# A nanobody against a MoaF-like protein

Our target is a MoaF-like domain-containing protein from Bacteroidota, and our binder is a nanobody.

Target sequence: MKNSLTGKTFLADLGAFKSELFFESENSLVFKIVDGGGPGEQGHTEKVQITISQVRPQVYMVAWKEATGATVTHIEDHENGILYSNATLPDGSFYPMKGTIRIL

Starting nanobody: QVQLVESGGGLVQAGGSLRLSCGASGTISGILKTGWYRQASGKQRELVASILFYGYTKYADSVKGRFTISRDNAKNTVYLQMNSLKPEDTAVYYCKATILQGDEFVDYWGQGTQVTVSS

Predicted complex (target, then binder):
């Protein structure tokens, strides 16, 4: 393994919604939007090409563009279980979010 | 700070349609999620439909195919189009929004609007 995230799945909990993050390779991620509601109602799943930088041990910056044109940048502090997620939609609206991240 | 105002409720015959609106006013940095909930007399409040800032929607099984949630970001307004209404849809309908304020998410509820479906 070339970094500690590859091959693992994480739960990102941003409060109003959750996302499962599967780091398929060093440059690809499959995410699934998971709502705390019932099963089968959520489930937008998308494979994205990621840029990943190790900021320091167990802390990564992960960035990608989604098929819609939305962009996402994460700061993932896997040591302390803290997630910052900035999402910018194609219309320019901006959602700076903070939550938690843990391995599944 | 933030106020949610529902409108569009009323009395309608079974098979009819109504459109509810939930307008948000005040100092708003971003609306992460908006949902419609309903509470029939003597029942617990239940989720009817929700929409995320991404545009992804979720519906209760009892309303799928009949209700549609949508939003107008320019007006900070979310709509619930209710078609093919049944007497069992009779309830007070509430809007809930999760709104970014500073670096925290805060939930707000509207006062509710009555929907009555007569047979």
């Amino acid at each position: 393994m070339k970094n500690s995230l590859t091959g693992k799945t994480f739960l990102a909990d941003l409060g109003a919604f959750k996302s499962e993050l599967f780091f398929e390779s060093e440059n690809s991620l499959v995410f699934k939007i998971v709502d705390g509601g019932g099963p089968g109602e959520q489930g937008h799943t998308e494979k994205v090409q990621i840029t990943i930088s190790q900021v320091r041990p167990q802390v990564y910056m992960v960035a990608w563009k989604e098929a819609t044109g939305a962009t996402v940048t994460h700061i993932e502090d896997h040591e302390n279980g803290i997630l910052y997620s900035n999402a910018t939609l194609p219309d320019g609206s901006f959602y700076p979010m903070k939550g938690t991240i843990r391995i599944l | 700070q933030v106020q949610l105002v529902e409108s569009g409720g009323g009395l309608v015959q079974a098979g009819g349609s109504l459109r509810l609106s939930c307008g948000a006013s005040g100092t708003i940095s971003g609306i992460l999620k908006t949902g419609w909930y309903r509470q029939a007399s003597g029942k617990q409040r239940e989720l009817v439909a929700s929409i995320l800032f991404y545009g992804y929607t979720k519906y209760a099984d009892s309303v799928k195919g009949r209700f549609t949630i949508s939003r107008d970001n320019a007006k900070n307004t979310v709509y619930l189009q209710m078609n093919s209404l049944k007497p069992e849809d009779t309830a007070v309908y509430y809007c809930k929004a999760t709104i970014l304020q500073g670096d925290e998410f805060v939930d707000y509820w509207g006062q509710g609007t009555q929907v009555t479906v007569s047979s």

Numbering runs sequentially along each chain, not by an antibody scheme. Every structure and outcome here is computed, with nothing measured at the bench.

At the start, the binder's CDR1 lays L32 against target A16 and F17, while K33 hydrogen-bonds to the A16 backbone and pairs with target D35. In CDR2, F53 sits among target F17, A87, L89, Y95 and M97, and Y56 meets target I33 and H44. In CDR3, L100 and F105 rest against target P96 and M97, respectively.

Each step mutates the parent sequence, meaning the best design so far. Mutations always name binder residues.

## Around the target's M97

Q: How does predicted affinity change with S50T/F53W, both in CDR2?

A: It falls. S50 only grazed target D35, while F53 occupied a hydrophobic patch. Tryptophan may be too bulky there, but the variant has no reliable modelled pose, and we cannot separate the mutations.

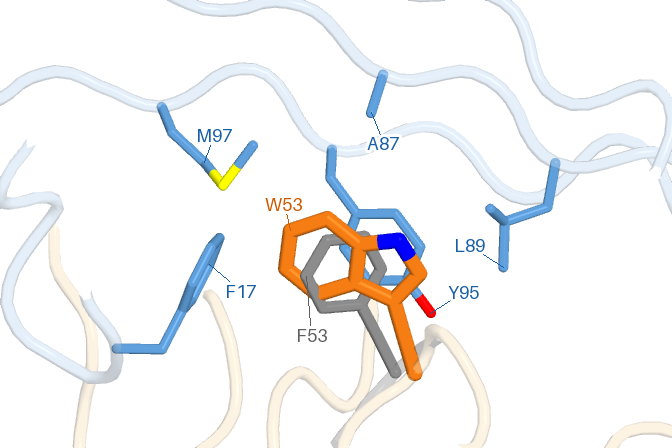
F53W beside target F17, A87, L89, Y95 and M97, with the old side chain gray, the new one orange and the target blue. In every panel, a dashed line is a polar contact in that particular model; some don't hold up in repeat predictions, and the text doesn't count them.

Q: With F105N in CDR3, does the binder become less sticky?

A: No, it is predicted to become stickier. Phenylalanine lay against target M97; asparagine instead hydrogen-bonds to the backbone of target L14, suggesting that this spot suits a small polar group. Binder L32 and L100 also gain contact with target Y95, and binder D103 with target K98. F105N joins the parent sequence.

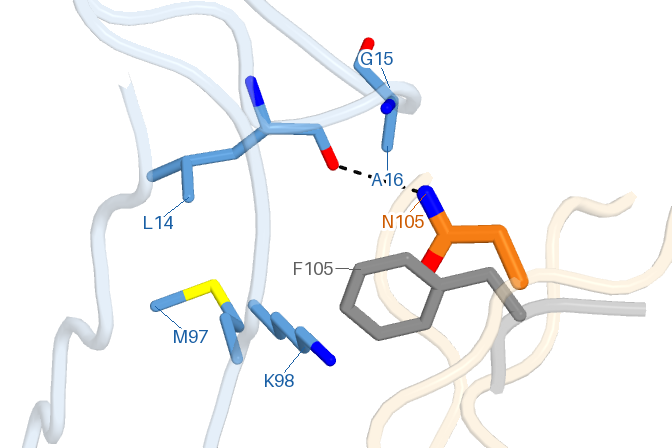
F105N near target L14, M97 and K98.

Q: Does F53P/D103F reduce affinity?

A: Yes, predicted affinity drops sharply. In CDR3, F103 extends beyond target K98 to Y84, P96 and M97. But proline at 53 retains only target Y95, and binder K33 loses its hydrogen bond to target A16. Proline may also distort CDR2, though neither mutation is tested alone.

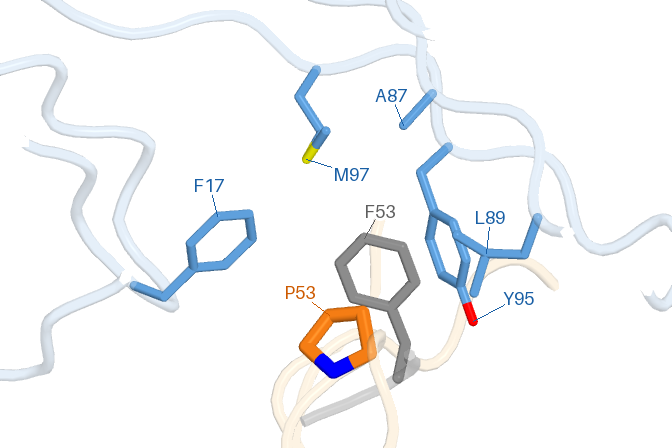
F53P beside target F17, L89, Y95 and M97.

## CDR2 and its neighbouring loops

Q: Does F53T/Y56N gain or lose affinity against the parent sequence?

A: It loses a great deal, in the prediction. The rings that met the hydrophobic patch and target I33 and H44 both give way to small polar groups. Lost nonpolar surface is a plausible cause, but the pose is too uncertain to show new contacts.

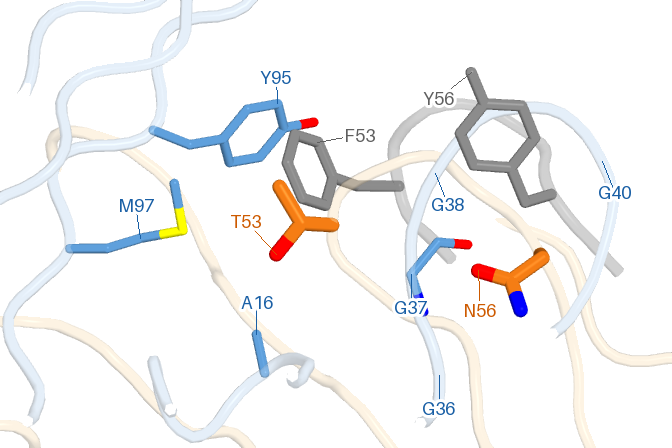
F53T/Y56N with target A16, G36 to G38, Y95 and M97.

Q: What does K58N in CDR2 do to predicted affinity?

A: It holds steady. Lysine touched target D35 and formed a salt bridge with E41, whereas asparagine merely brushes target G38. That bridge seems to add little, perhaps because water competes for the charges. The parent sequence stands.

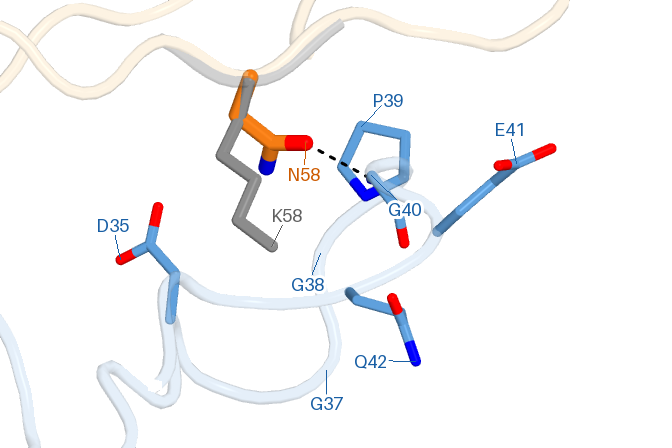
K58N near target D35, G38 and E41.

Q: Is the binder stickier or less sticky with L100F?

A: It is modelled as about equally sticky. Leucine met target Y95 and P96; phenylalanine covers P96, M97 and K98. Binder G30 gains a backbone hydrogen bond with target F94, but binder K33 and Y56 lose their bonds to target A16 and H44. These changes may cancel, and L100 stays.

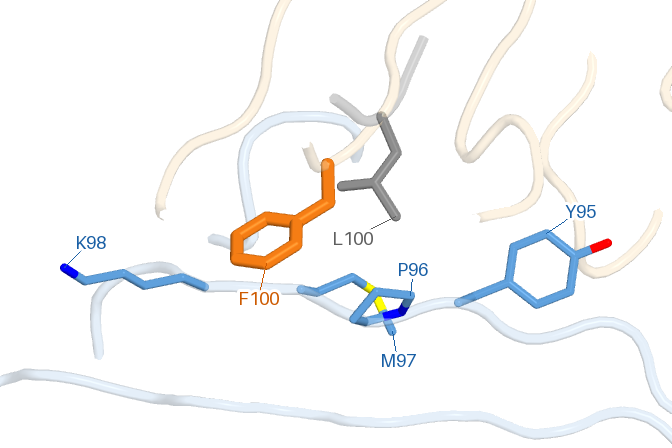
L100F beside target Y95, P96, M97 and K98.

Q: Does L32V/T98R lower affinity?

A: Yes, computed affinity decreases. The shorter valine keeps target A16 and Y95 but loses M97. Arginine in CDR3 keeps threonine's contact with target A16 and adds a hydrogen bond to the G15 backbone, while binder D103 leaves target K98. The new bond apparently cannot offset the losses.

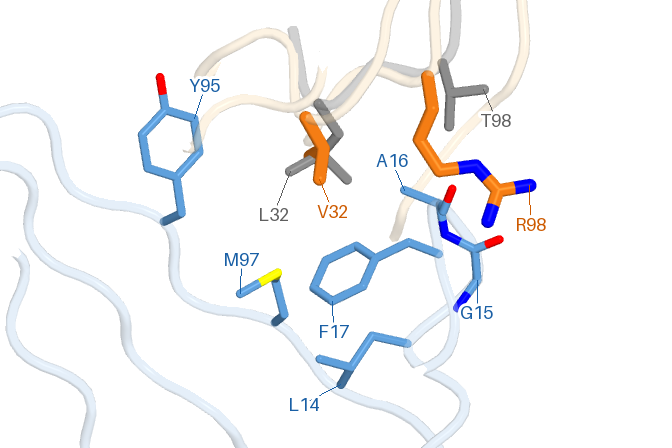
L32V/T98R near target G15, A16, Y95 and M97.

## The target's E41 to H44 stretch

Q: Does Y56D gain or lose affinity?

A: Neither; predicted affinity is conserved. Aspartate gives up tyrosine's contact with target I33, but touches G43 and H44 and hydrogen-bonds to the H44 backbone. Binder Y54 also bonds to target E66. Polar contacts can apparently substitute for the ring, though the parent sequence keeps Y56.

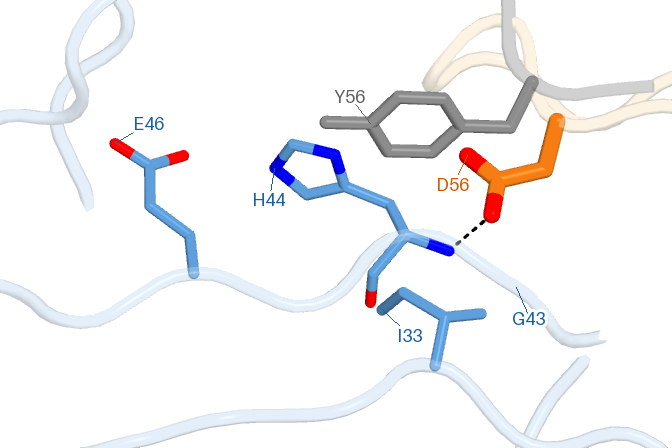
Y56D beside target I33, G43 and H44.

Q: How does predicted affinity respond to Y56R/D103T?

A: It falls. Arginine still touches target H44 but loses the hydrogen bond and the I33 contact. Threonine scarcely reaches target K98, where aspartate offered a complementary charge. Either loss could matter.

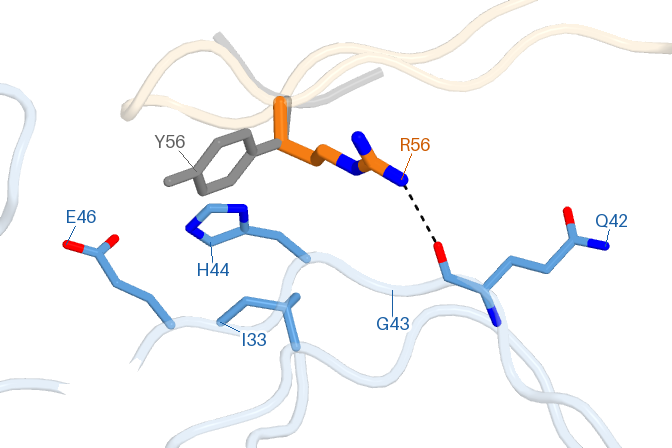
Y56R near target I33 and H44.

Q: With F53V/K58R, does the binder become less sticky?

A: No, it is predicted to be about as sticky. Valine keeps only target Y95 from the hydrophobic patch. Arginine preserves the salt bridge to target E41 and adds a hydrogen bond to the D35 backbone, while binder Y54 reaches target A87. These gains may compensate for the missing ring. Neither mutation is kept.

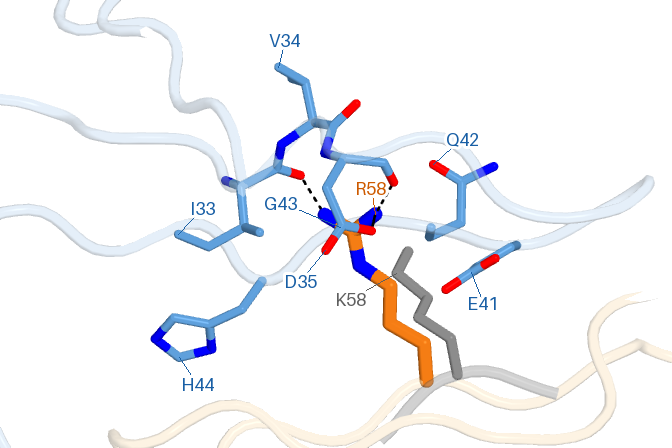
K58R beside target D35 and E41.

## The target's H44 and the P96 strand

Q: Does Y56W/L100Y reduce affinity?

A: No, predicted affinity increases. Tryptophan retains target I33 and H44, without tyrosine's hydrogen bond, and Y100 trades target Y95 for a stretch along P96, M97 and K98. The pose shifts, letting binder Y54 bond to target E66 and binder D103 form a salt bridge with target K98. Broad rings plausibly suit both surfaces, but L100F reached the same residues without benefit, so credit belongs to the pair. Both enter the parent sequence.

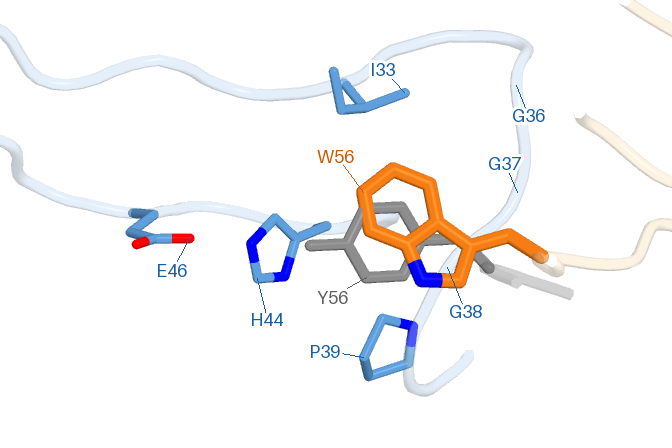
Y56W beside target I33 and H44.

Q: Does L32I/D103Q gain or lose affinity?

A: It gains, by prediction. Isoleucine keeps only target M97 of leucine's A16, Y95 and M97, and glutamine gives up the salt bridge to target K98. Those local losses do not explain the gain. New contacts elsewhere might: binder S29 meets target P96, and framework N73 bonds to target D91 and touches S93. Both mutations are carried forward.

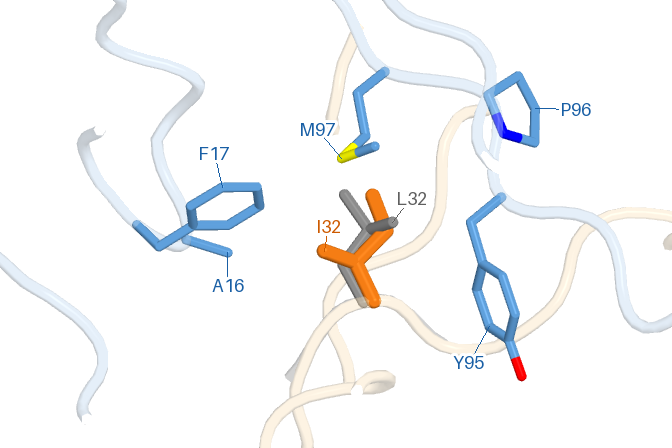
L32I near target A16, Y95 and M97.

## The target's F17 and its surroundings

Q: What happens to predicted affinity with I28L/F53L?

A: It falls steeply, and no dependable pose emerges. I28 in CDR1 only skimmed target F94, so losing the well-embedded F53 ring is the likelier cause. That remains an inference, especially since valine was tolerated there alongside R58.

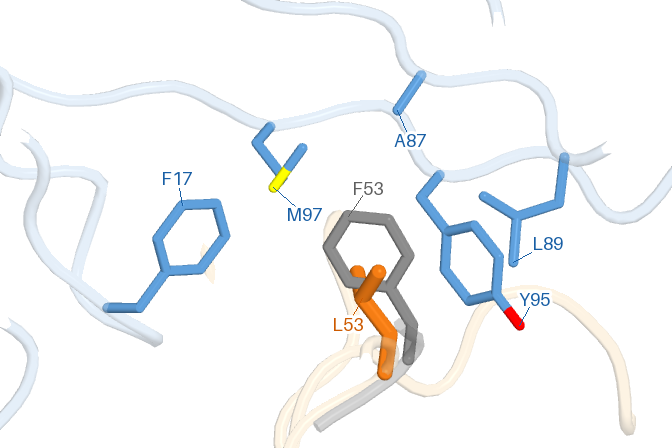
F53L among target F17, A87, L89, Y95 and M97.

Q: Is the binder stickier or less sticky with L52Y/K58G in CDR2?

A: Less sticky, in the prediction. Tyrosine keeps leucine's contact with target F17 and adds hydrogen bonds to the A16 and G37 backbones. Position 58 hardly touches the target before or after. The contacts do not explain the decline, though glycine might loosen the binder's strand.

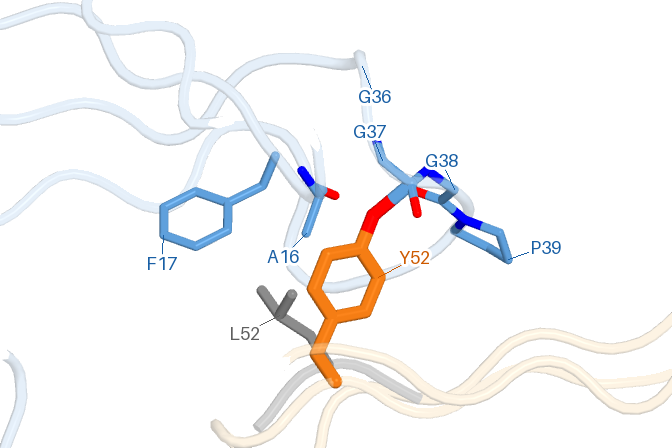
L52Y beside target A16, F17 and G37.

## The target's P96 and I33

Q: Does Y100D lower affinity?

A: Yes, predicted affinity decreases greatly. Aspartate keeps target M97 but loses P96 and K98. Binder S29, G30 and N73 also lose their links to target P96, F94 and D91. This single mutation suggests that position 100 needs nonpolar bulk more than a charge opposite to target K98.

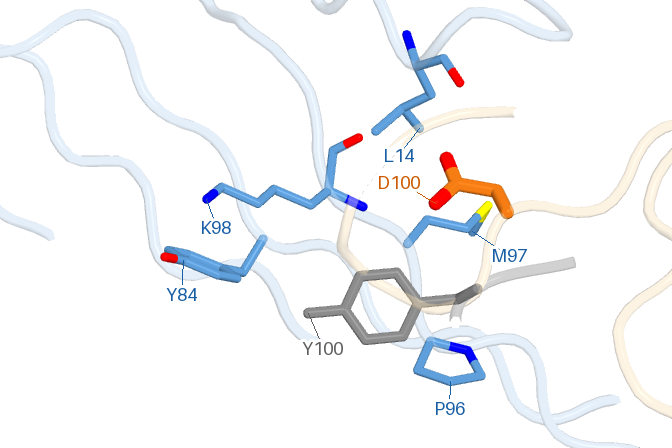
Y100D near target P96, M97 and K98.

Q: Does I32L/W56R gain or lose affinity?

A: It is expected to lose. Leucine adds target Y95 to the M97 contact, but arginine abandons target I33 and H44 for a hydrogen bond to the Q42 backbone. Binder Y54 and N73 lose their bonds to target E66 and D91. Arginine at 56 again accompanies a decline, though never in isolation.

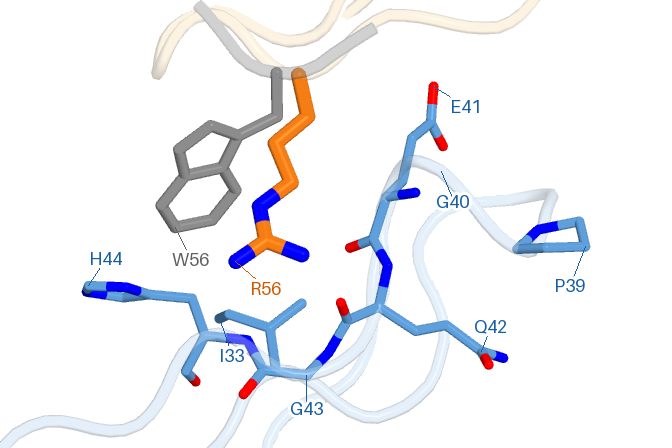
W56R near target I33, Q42 and H44.

## The whole interface

The best design carries L32I/Y56W/L100Y/D103Q/F105N. It is predicted to bind far better than the start, with a confidently modelled interface.

Final nanobody: QVQLVESGGGLVQAGGSLRLSCGASGTISGIIKTGWYRQASGKQRELVASILFYGWTKYADSVKGRFTISRDNAKNTVYLQMNSLKPEDTAVYYCKATIYQGQENVDYWGQGTQVTVSS

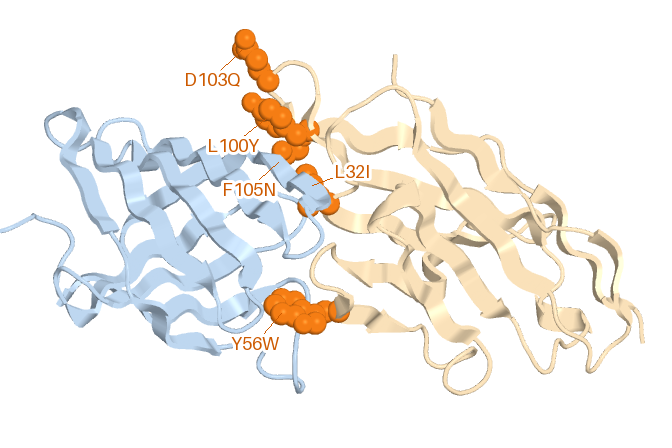
The final complex, target pale blue and binder pale orange, with side chains that differ from the start as orange spheres.

What does this target want? The predictions favor phenylalanine at binder position 53, against target F17, A87, L89, Y95 and M97. They favor tryptophan at 56, against target I33 and H44, paired with tyrosine at 100 along target P96 to K98. Position 105 suits a small amide that bonds to the target backbone, and isoleucine at 32, against target M97, does well alongside glutamine at 103. Hydrogen bonds from binder G30, Y54 and N73 support this arrangement.

The predictions most clearly discourage aspartate at 100. On evidence from paired mutations, they also discourage arginine at 56 and most replacements of F53. Salt bridges from positions 58 and 103 appear dispensable, and extra hydrogen bonds alone do not ensure higher predicted affinity.